# Substitutions in a minibinder against the WVELL protein

The target was the WVELL protein from Bacillales.

Target sequence: MNDYFERLTTQLLEQNNKISYAEARTWIELLWEDFEATYAKAGRKYQGQEMTEKILSQWINNYGSRLHEVLIEKPKYRELFEQKKFYH

Starting binder sequence: SEEEVEDKLKIFINFLREQAPQGKLTKKDKDEVISAIESMIKKEGVKSEEILRKFEEAKEEAEKALSQ

A model of the two together, with the target as the first chain:
């Protein structure tokens, strides 16, 4: 599990130099949980962790440099980020 | 919410549309993504004509790209 988060966090930081490692890691864990919940609703027999990584990796390639526009400034995600940040 | 489901559907559809033509998806991965999209549409009751049309287009493009 940490290996998935480490790779995705590193990838995000390569695309975005405006956030710290701790912030990037928090966003990755939040996005992962959000995508896994969506994936579970699809009724898949398999956990889909490898697919979740592929989808998030592509998402980071497309939007990582514009994280503020697509995630950070959205009220829902900003609230979830602050809650999760406090538990670290 | 319905907006959140549609946003996720667009991400999955775009993933299919971007990865398949580049040869980055196996047939198994393509089938898994298609199945996930179909299940989300059914379970959430998505009726957006735009989403359904984009999904059908992405499926056709992915099948052509894999040359089955």
């Amino acid at each position: 599990m940490n290996d998935y988060f480490e790779r995705l966090t590193t990838q995000l930081l390569e695309q975005n130099n405006k956030i710290s490692y701790a912030e990037a890691r928090t966003w990755i864990e939040l996005l992962w949980e959000d995508f896994e919940a969506t994936y579970a609703k699809a009724g898949r027999k398999y956990q889909g962790q490898e697919m979740t990584e592929k989808i998030l990796s592509q998402w980071i390639n497309n939007y990582g440099s514009r994280l503020h526009e697509v995630l950070i400034e959205k009220p829902k995600y900003r609230e979830l980020f602050e809650q999760k940040k406090f538990y670290h | 919410s319905e907006e959140e489901v549609e946003d996720k559907l667009k991400i999955f559809i775009n993933f299919l549309r971007e990865q398949a033509p580049q040869g980055k998806l196996t047939k198994k991965d393509k089938d898994e993504v298609i199945s996930a999209i179909e299940s989300m549409i059914k379970k959430e009751g998505v009726k957006s004509e735009e989403i359904l049309r984009k999904f059908e287009e992405a499926k056709e493009e992915a099948e052509k790209a894999l040359s089955q």

All structures and binding effects here are model predictions, and experiments might show something different.

## Lys8Ser + Asp29Val

The binder carrying Lys8Ser + Asp29Val was predicted to bind far worse than the starting design, which remained the parent sequence. Binder Lys8, in helix 1, had lain against target Phe35 and Thr38, formed a salt bridge with Asp34 and hydrogen-bonded to Tyr77. Binder Asp29, in helix 2, had touched target Met51 and paired with Lys54. The mutant could not be placed reliably, and either lost charge may have mattered.

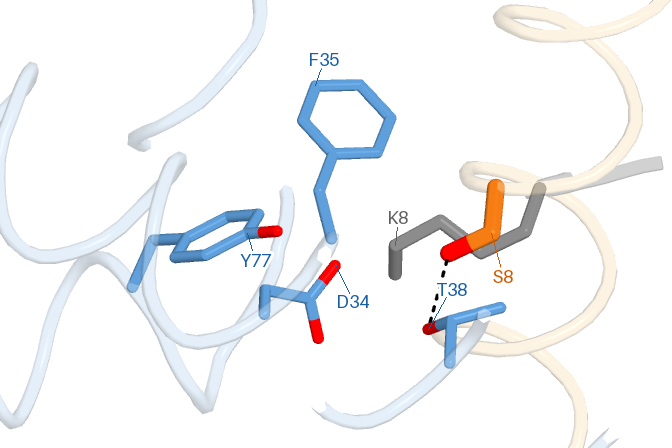
Binder Lys8Ser (old side chain gray, new one orange) beside target Asp34, Phe35, Thr38 and Tyr77 (blue). Each close-up shows one of several predicted models, with close polar atoms joined by dashes; a bond that most other predictions lack is treated as absent in the text.

## Lys43Gln

Lys43Gln left predicted binding about the same and was not kept. Binder Lys43 had only grazed target Lys41, Ala42 and Gly43, and glutamine brushed Lys41 alone, suggesting that this peripheral charge contributed little.

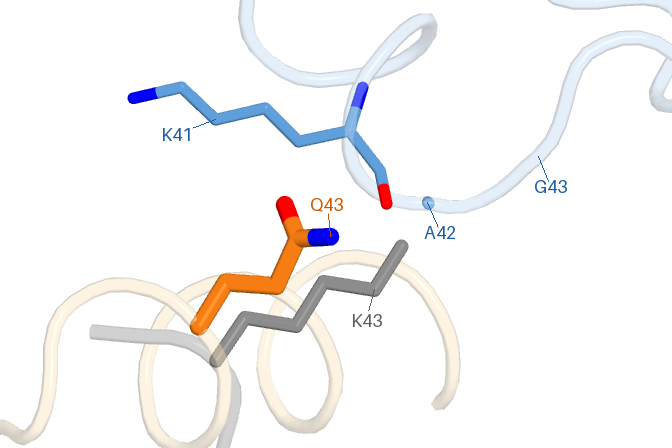
Binder Lys43Gln near target Lys41, Ala42 and Gly43.

## Glu18Tyr

Glu18Tyr was expected to give a weaker binder, so the parent sequence stayed. Binder Glu18 had hydrogen-bonded to target Gln58 and Asn62. A bulky ring may fit poorly between these amides, although the mutant's placement was too uncertain to show this.

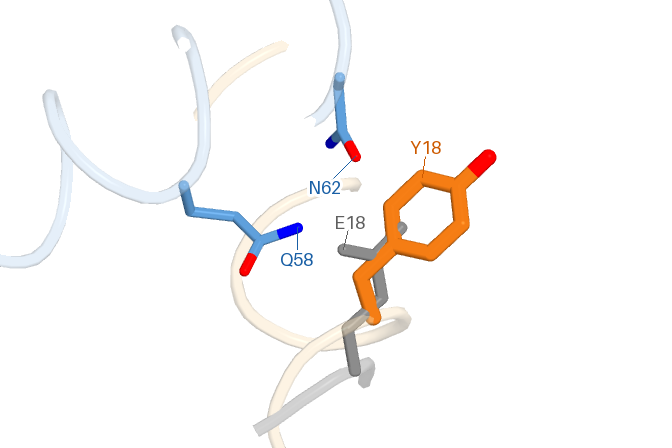
Binder Glu18Tyr with target Gln58 and Asn62.

## Glu18Gln

With Glu18Gln, the design was about as likely to bind as the parent sequence, by the model. Glutamine kept the hydrogen bond to target Gln58 and rested against that residue, but the bond to Asn62 disappeared, as did the contact of binder Ala36 with target Tyr39. Position 18 seemed to need a polar group of this size more than a charge. Glutamate was retained.

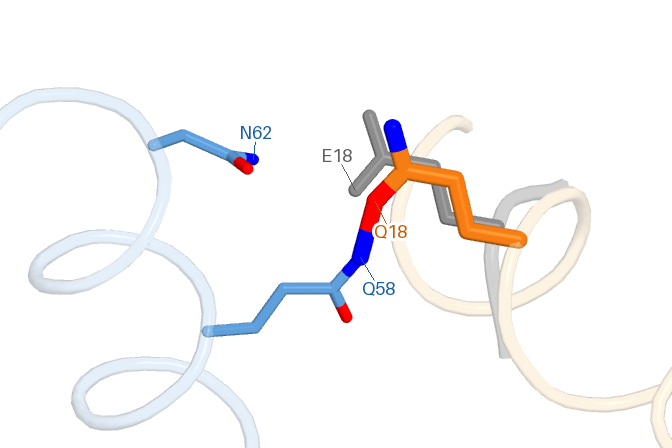
Binder Glu18Gln with target Gln58 and Asn62.

## Glu32Phe

The modelled interface deteriorated with Glu32Phe, which was dropped. Binder Glu32 had lain against target Arg44, and an acidic side chain plausibly suited that positive neighbour better than a nonpolar ring. No dependable complex emerged for the mutant.

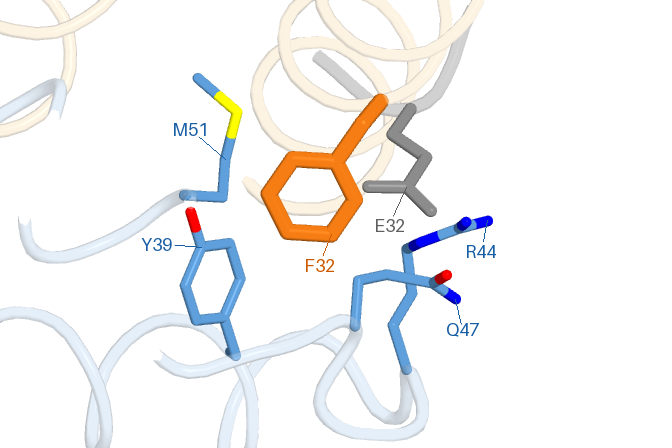
Binder Glu32Phe among target Tyr39, Arg44, Gln47 and Met51.

## Phe15Pro + Glu32Gln

Phe15Pro + Glu32Gln was predicted to bind worse and was set aside. Binder Phe15 had covered target Met51, Lys54, Ile55 and Gln58. Proline removes the aromatic surface and tends to break helices, while Glu32Gln neutralized the charge beside target Arg44. The effects could not be separated, and the new contacts were uncertain.

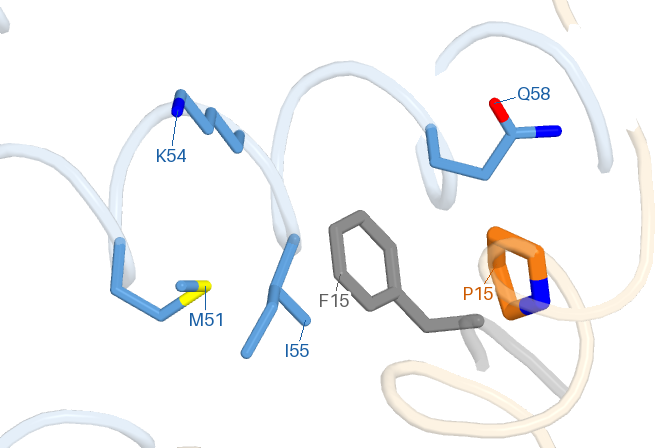
Binder Phe15Pro, overlaid on the parent's pose, with target Met51, Lys54, Ile55 and Gln58.

## Glu32Tyr + Ala36Tyr

By the model, Glu32Tyr + Ala36Tyr made binding less likely, and neither was adopted. Binder Glu32 had touched target Arg44, and binder Ala36 had touched target Tyr39. Large rings one helical turn apart may have crowded this patch, but no trustworthy arrangement was available to confirm it.

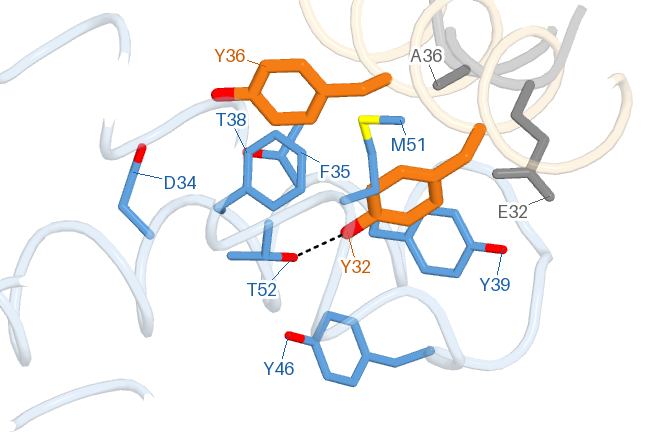
Binder Glu32Tyr + Ala36Tyr with target residues including Phe35, Thr38, Tyr39, Tyr46 and Met51.

## Ile11Glu

The Ile11Glu mutant was expected to be a far weaker binder and was discarded. Binder Ile11 had nestled against the rings of target Phe35 and Trp59. The mutant had no convincing binding position, probably because burying a carboxylate against nonpolar side chains strips it of water without offering a counter-charge.

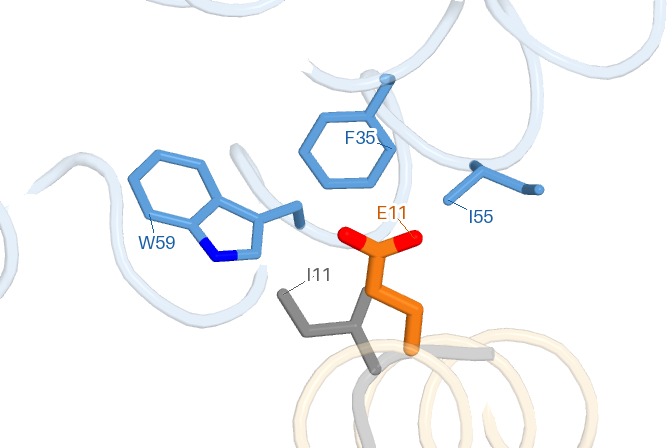
Binder Ile11Glu, overlaid on the parent's pose, with target Phe35, Ile55 and Trp59.

## Phe15Glu + Asp29Pro

Under Phe15Glu + Asp29Pro, the modelled interface deteriorated sharply, and the parent sequence stood. Binder Phe15 and Asp29 had both met target Met51 and Lys54, from different helices. Lost aromatic packing, a lost salt bridge and a proline in helix 2 could each have contributed, though the mutant's own contacts were unresolved.

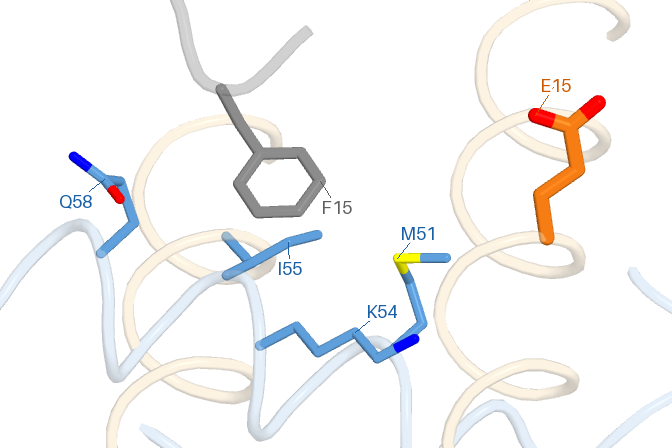
Binder Phe15Glu, overlaid on the parent's pose, with target Met51, Lys54, Ile55 and Gln58.

## Met40Leu + Lys43Ser

Met40Leu + Lys43Ser made no clear difference to predicted binding. Binder Met40 had touched target Thr38, whereas leucine also reached Lys41 and Ala42. Binder Ser43 replaced the lysine's glancing contacts with a hydrogen bond to the backbone of target Lys41. The added contacts brought no evident benefit, and the pair was not carried forward.

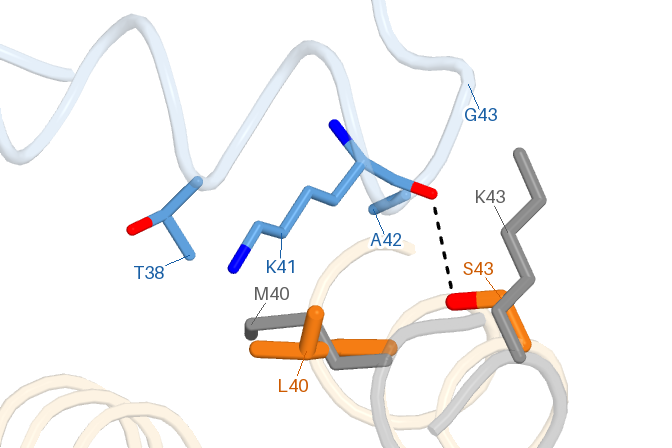
Binder Met40Leu + Lys43Ser beside target Thr38, Lys41, Ala42 and Gly43.

## Glu18Tyr + Glu32Asp

Combining Glu18Tyr + Glu32Asp gave a mutant predicted to bind worse, and it was rejected. It altered the binder's contacts with target Gln58, Asn62 and Arg44, leaving no reliable geometry. Glu18Tyr had been unfavorable alone, so it could account for the result without any cost from the shorter acid.

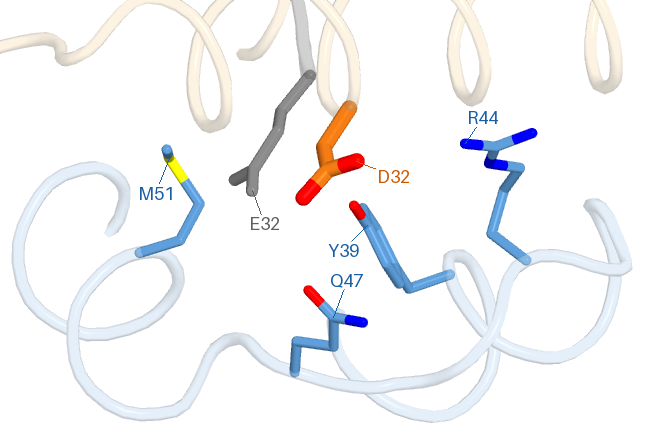
Binder Glu32Asp among target Tyr39, Arg44, Gln47 and Met51.

## Phe12Trp + Glu32Gln

Phe12Trp + Glu32Gln was less likely to bind, by the model, and was not retained. Binder Phe12 had sat among target Phe35, Tyr39 and Ile55, where tryptophan may have been too large. The complex was uncertain, however, and losing the negative charge beside target Arg44 was another possible cause.

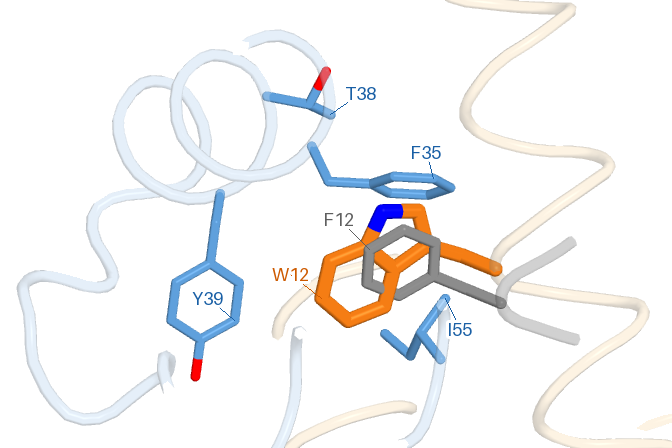
Binder Phe12Trp with target Phe35, Thr38, Tyr39 and Ile55.

## Glu4Ile + Phe15Asn

For Glu4Ile + Phe15Asn, the expectation was a weaker binder, so the parent sequence was kept. Isoleucine could not reproduce the salt bridge from binder Glu4 to target Lys76, and the small, polar asparagine offered little to replace binder Phe15 against target Met51 and Ile55. Either loss might explain the result, as the new contacts could not be assigned.

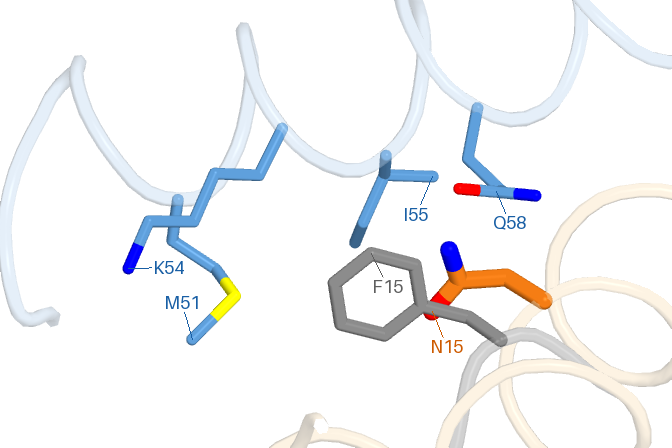
Binder Phe15Asn facing target Met51, Lys54, Ile55 and Gln58.

## Lys8Ile + Glu32Asp

Lys8Ile + Glu32Asp was predicted to bind about as well as the parent sequence and did not replace it. Binder Ile8 lost the lysine's links to target Asp34 and Tyr77 but still leaned on Phe35 and Thr38. Binder Asp32 only skimmed target Arg44 and Gln47, while binder Asp7 gained a salt bridge to target Lys74. The retained packing or the new ion pair may have offset the losses.

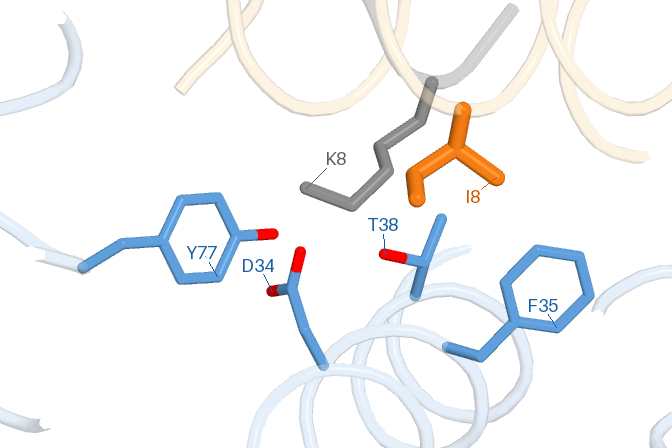
Binder Lys8Ile beside target Asp34, Phe35, Thr38 and Tyr77.

## Glu4Pro + Asp29Pro

Glu4Pro + Asp29Pro made binding far less likely, by the model, and both were dropped. They removed the binder's salt bridges to target Lys76 and Lys54 and put a proline in each helix. No credible docking remained, perhaps through backbone distortion as well as lost charge.

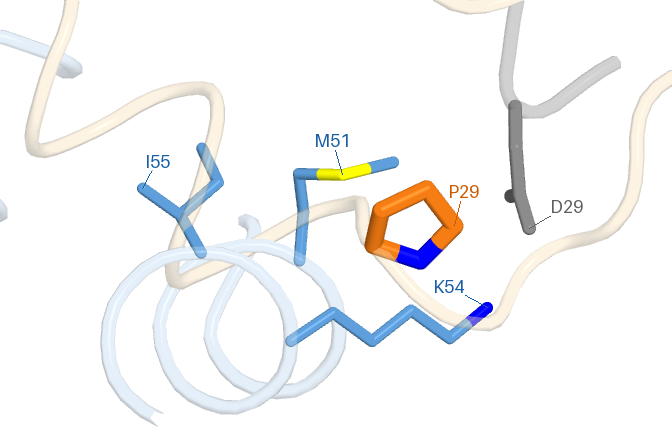
Binder Asp29Pro, overlaid on the parent's pose, with target Met51, Lys54 and Ile55.

## Ala36Leu + Met40Leu

With Ala36Leu + Met40Leu, the modelled interface improved greatly, and this mutant became the parent sequence. Binder Leu36 met target Tyr39 as alanine had, but with a larger nonpolar side chain. Binder Leu40 extended the methionine's contact with target Thr38 to Lys41 and Ala42. Elsewhere, binder Asp7 formed a salt bridge with target Lys74, and binder Lys43 settled onto target Ala42.

Met40Leu had changed little alongside Lys43Ser, which hinted that fuller packing at position 36 mattered. Neither leucine was tested alone, however, so the gain belonged to the pair.

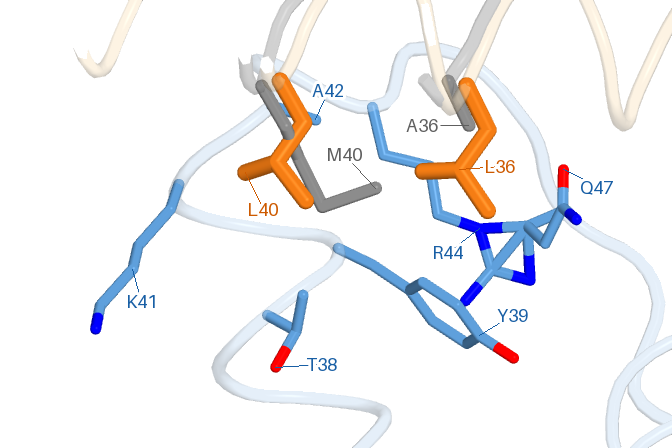
Binder Ala36Leu + Met40Leu with target Thr38, Tyr39, Lys41, Ala42, Arg44 and Gln47.

## Pro21Lys

Added to the parent sequence with both leucines, Pro21Lys was predicted to bind better and was kept. Neither residue at binder position 21 made lasting contact with the target. Binder Asp29 gained packing against target Lys54, binder Phe15 and Asp29 lost touch with target Met51, and the bridge from binder Asp7 to target Lys74 disappeared. These shifts did not explain the gain, though removing proline may have relaxed the end of helix 1.

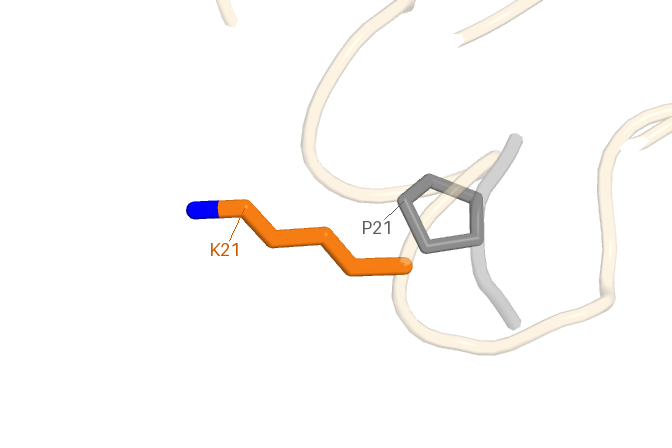
Binder Pro21Lys, with no target residue close enough to be drawn.

## The resulting design and the target's preferences

The best design carried Pro21Lys + Ala36Leu + Met40Leu. It was expected to be a far stronger binder than the start, and its interface was modelled with confidence.

Final binder sequence: SEEEVEDKLKIFINFLREQAKQGKLTKKDKDEVISLIESLIKKEGVKSEEILRKFEEAKEEAEKALSQ

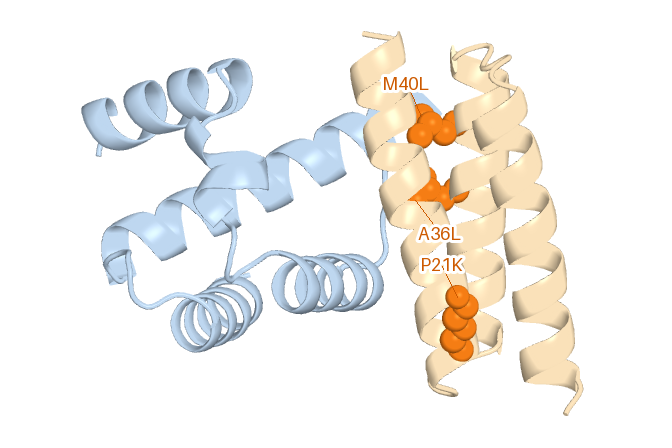
The whole final complex, with the target pale blue, the binder pale orange and side chains that differ from the start as orange spheres.

The predictions favored a nonpolar centre on helix 1: binder Ile11 against target Phe35 and Trp59, binder Phe12 against target Phe35, Thr38, Tyr39 and Ile55, and binder Phe15 against target Lys54, Ile55 and Gln58. On helix 2, where binder Val33 met target Met51, they favored leucines together at positions 36 and 40, covering target Thr38, Tyr39, Lys41, Ala42 and Arg44.

Around this centre, the preferred design paired binder Glu4, Lys8 and Asp29 with target Lys76, Asp34 and Lys54, respectively, although isoleucine at position 8 was tolerated alongside Glu32Asp. Glutamate or glutamine at binder position 18 could hydrogen-bond to target Gln58. Binder position 43 was permissive, and lysine was preferred to proline at 21.

The predictions disfavored a negative charge at binder position 11, tyrosine at 18 and phenylalanine at 32. On the less direct evidence of double mutants, they also argued against replacing binder Phe15 or Asp29, enlarging Phe12, or putting proline into either helix.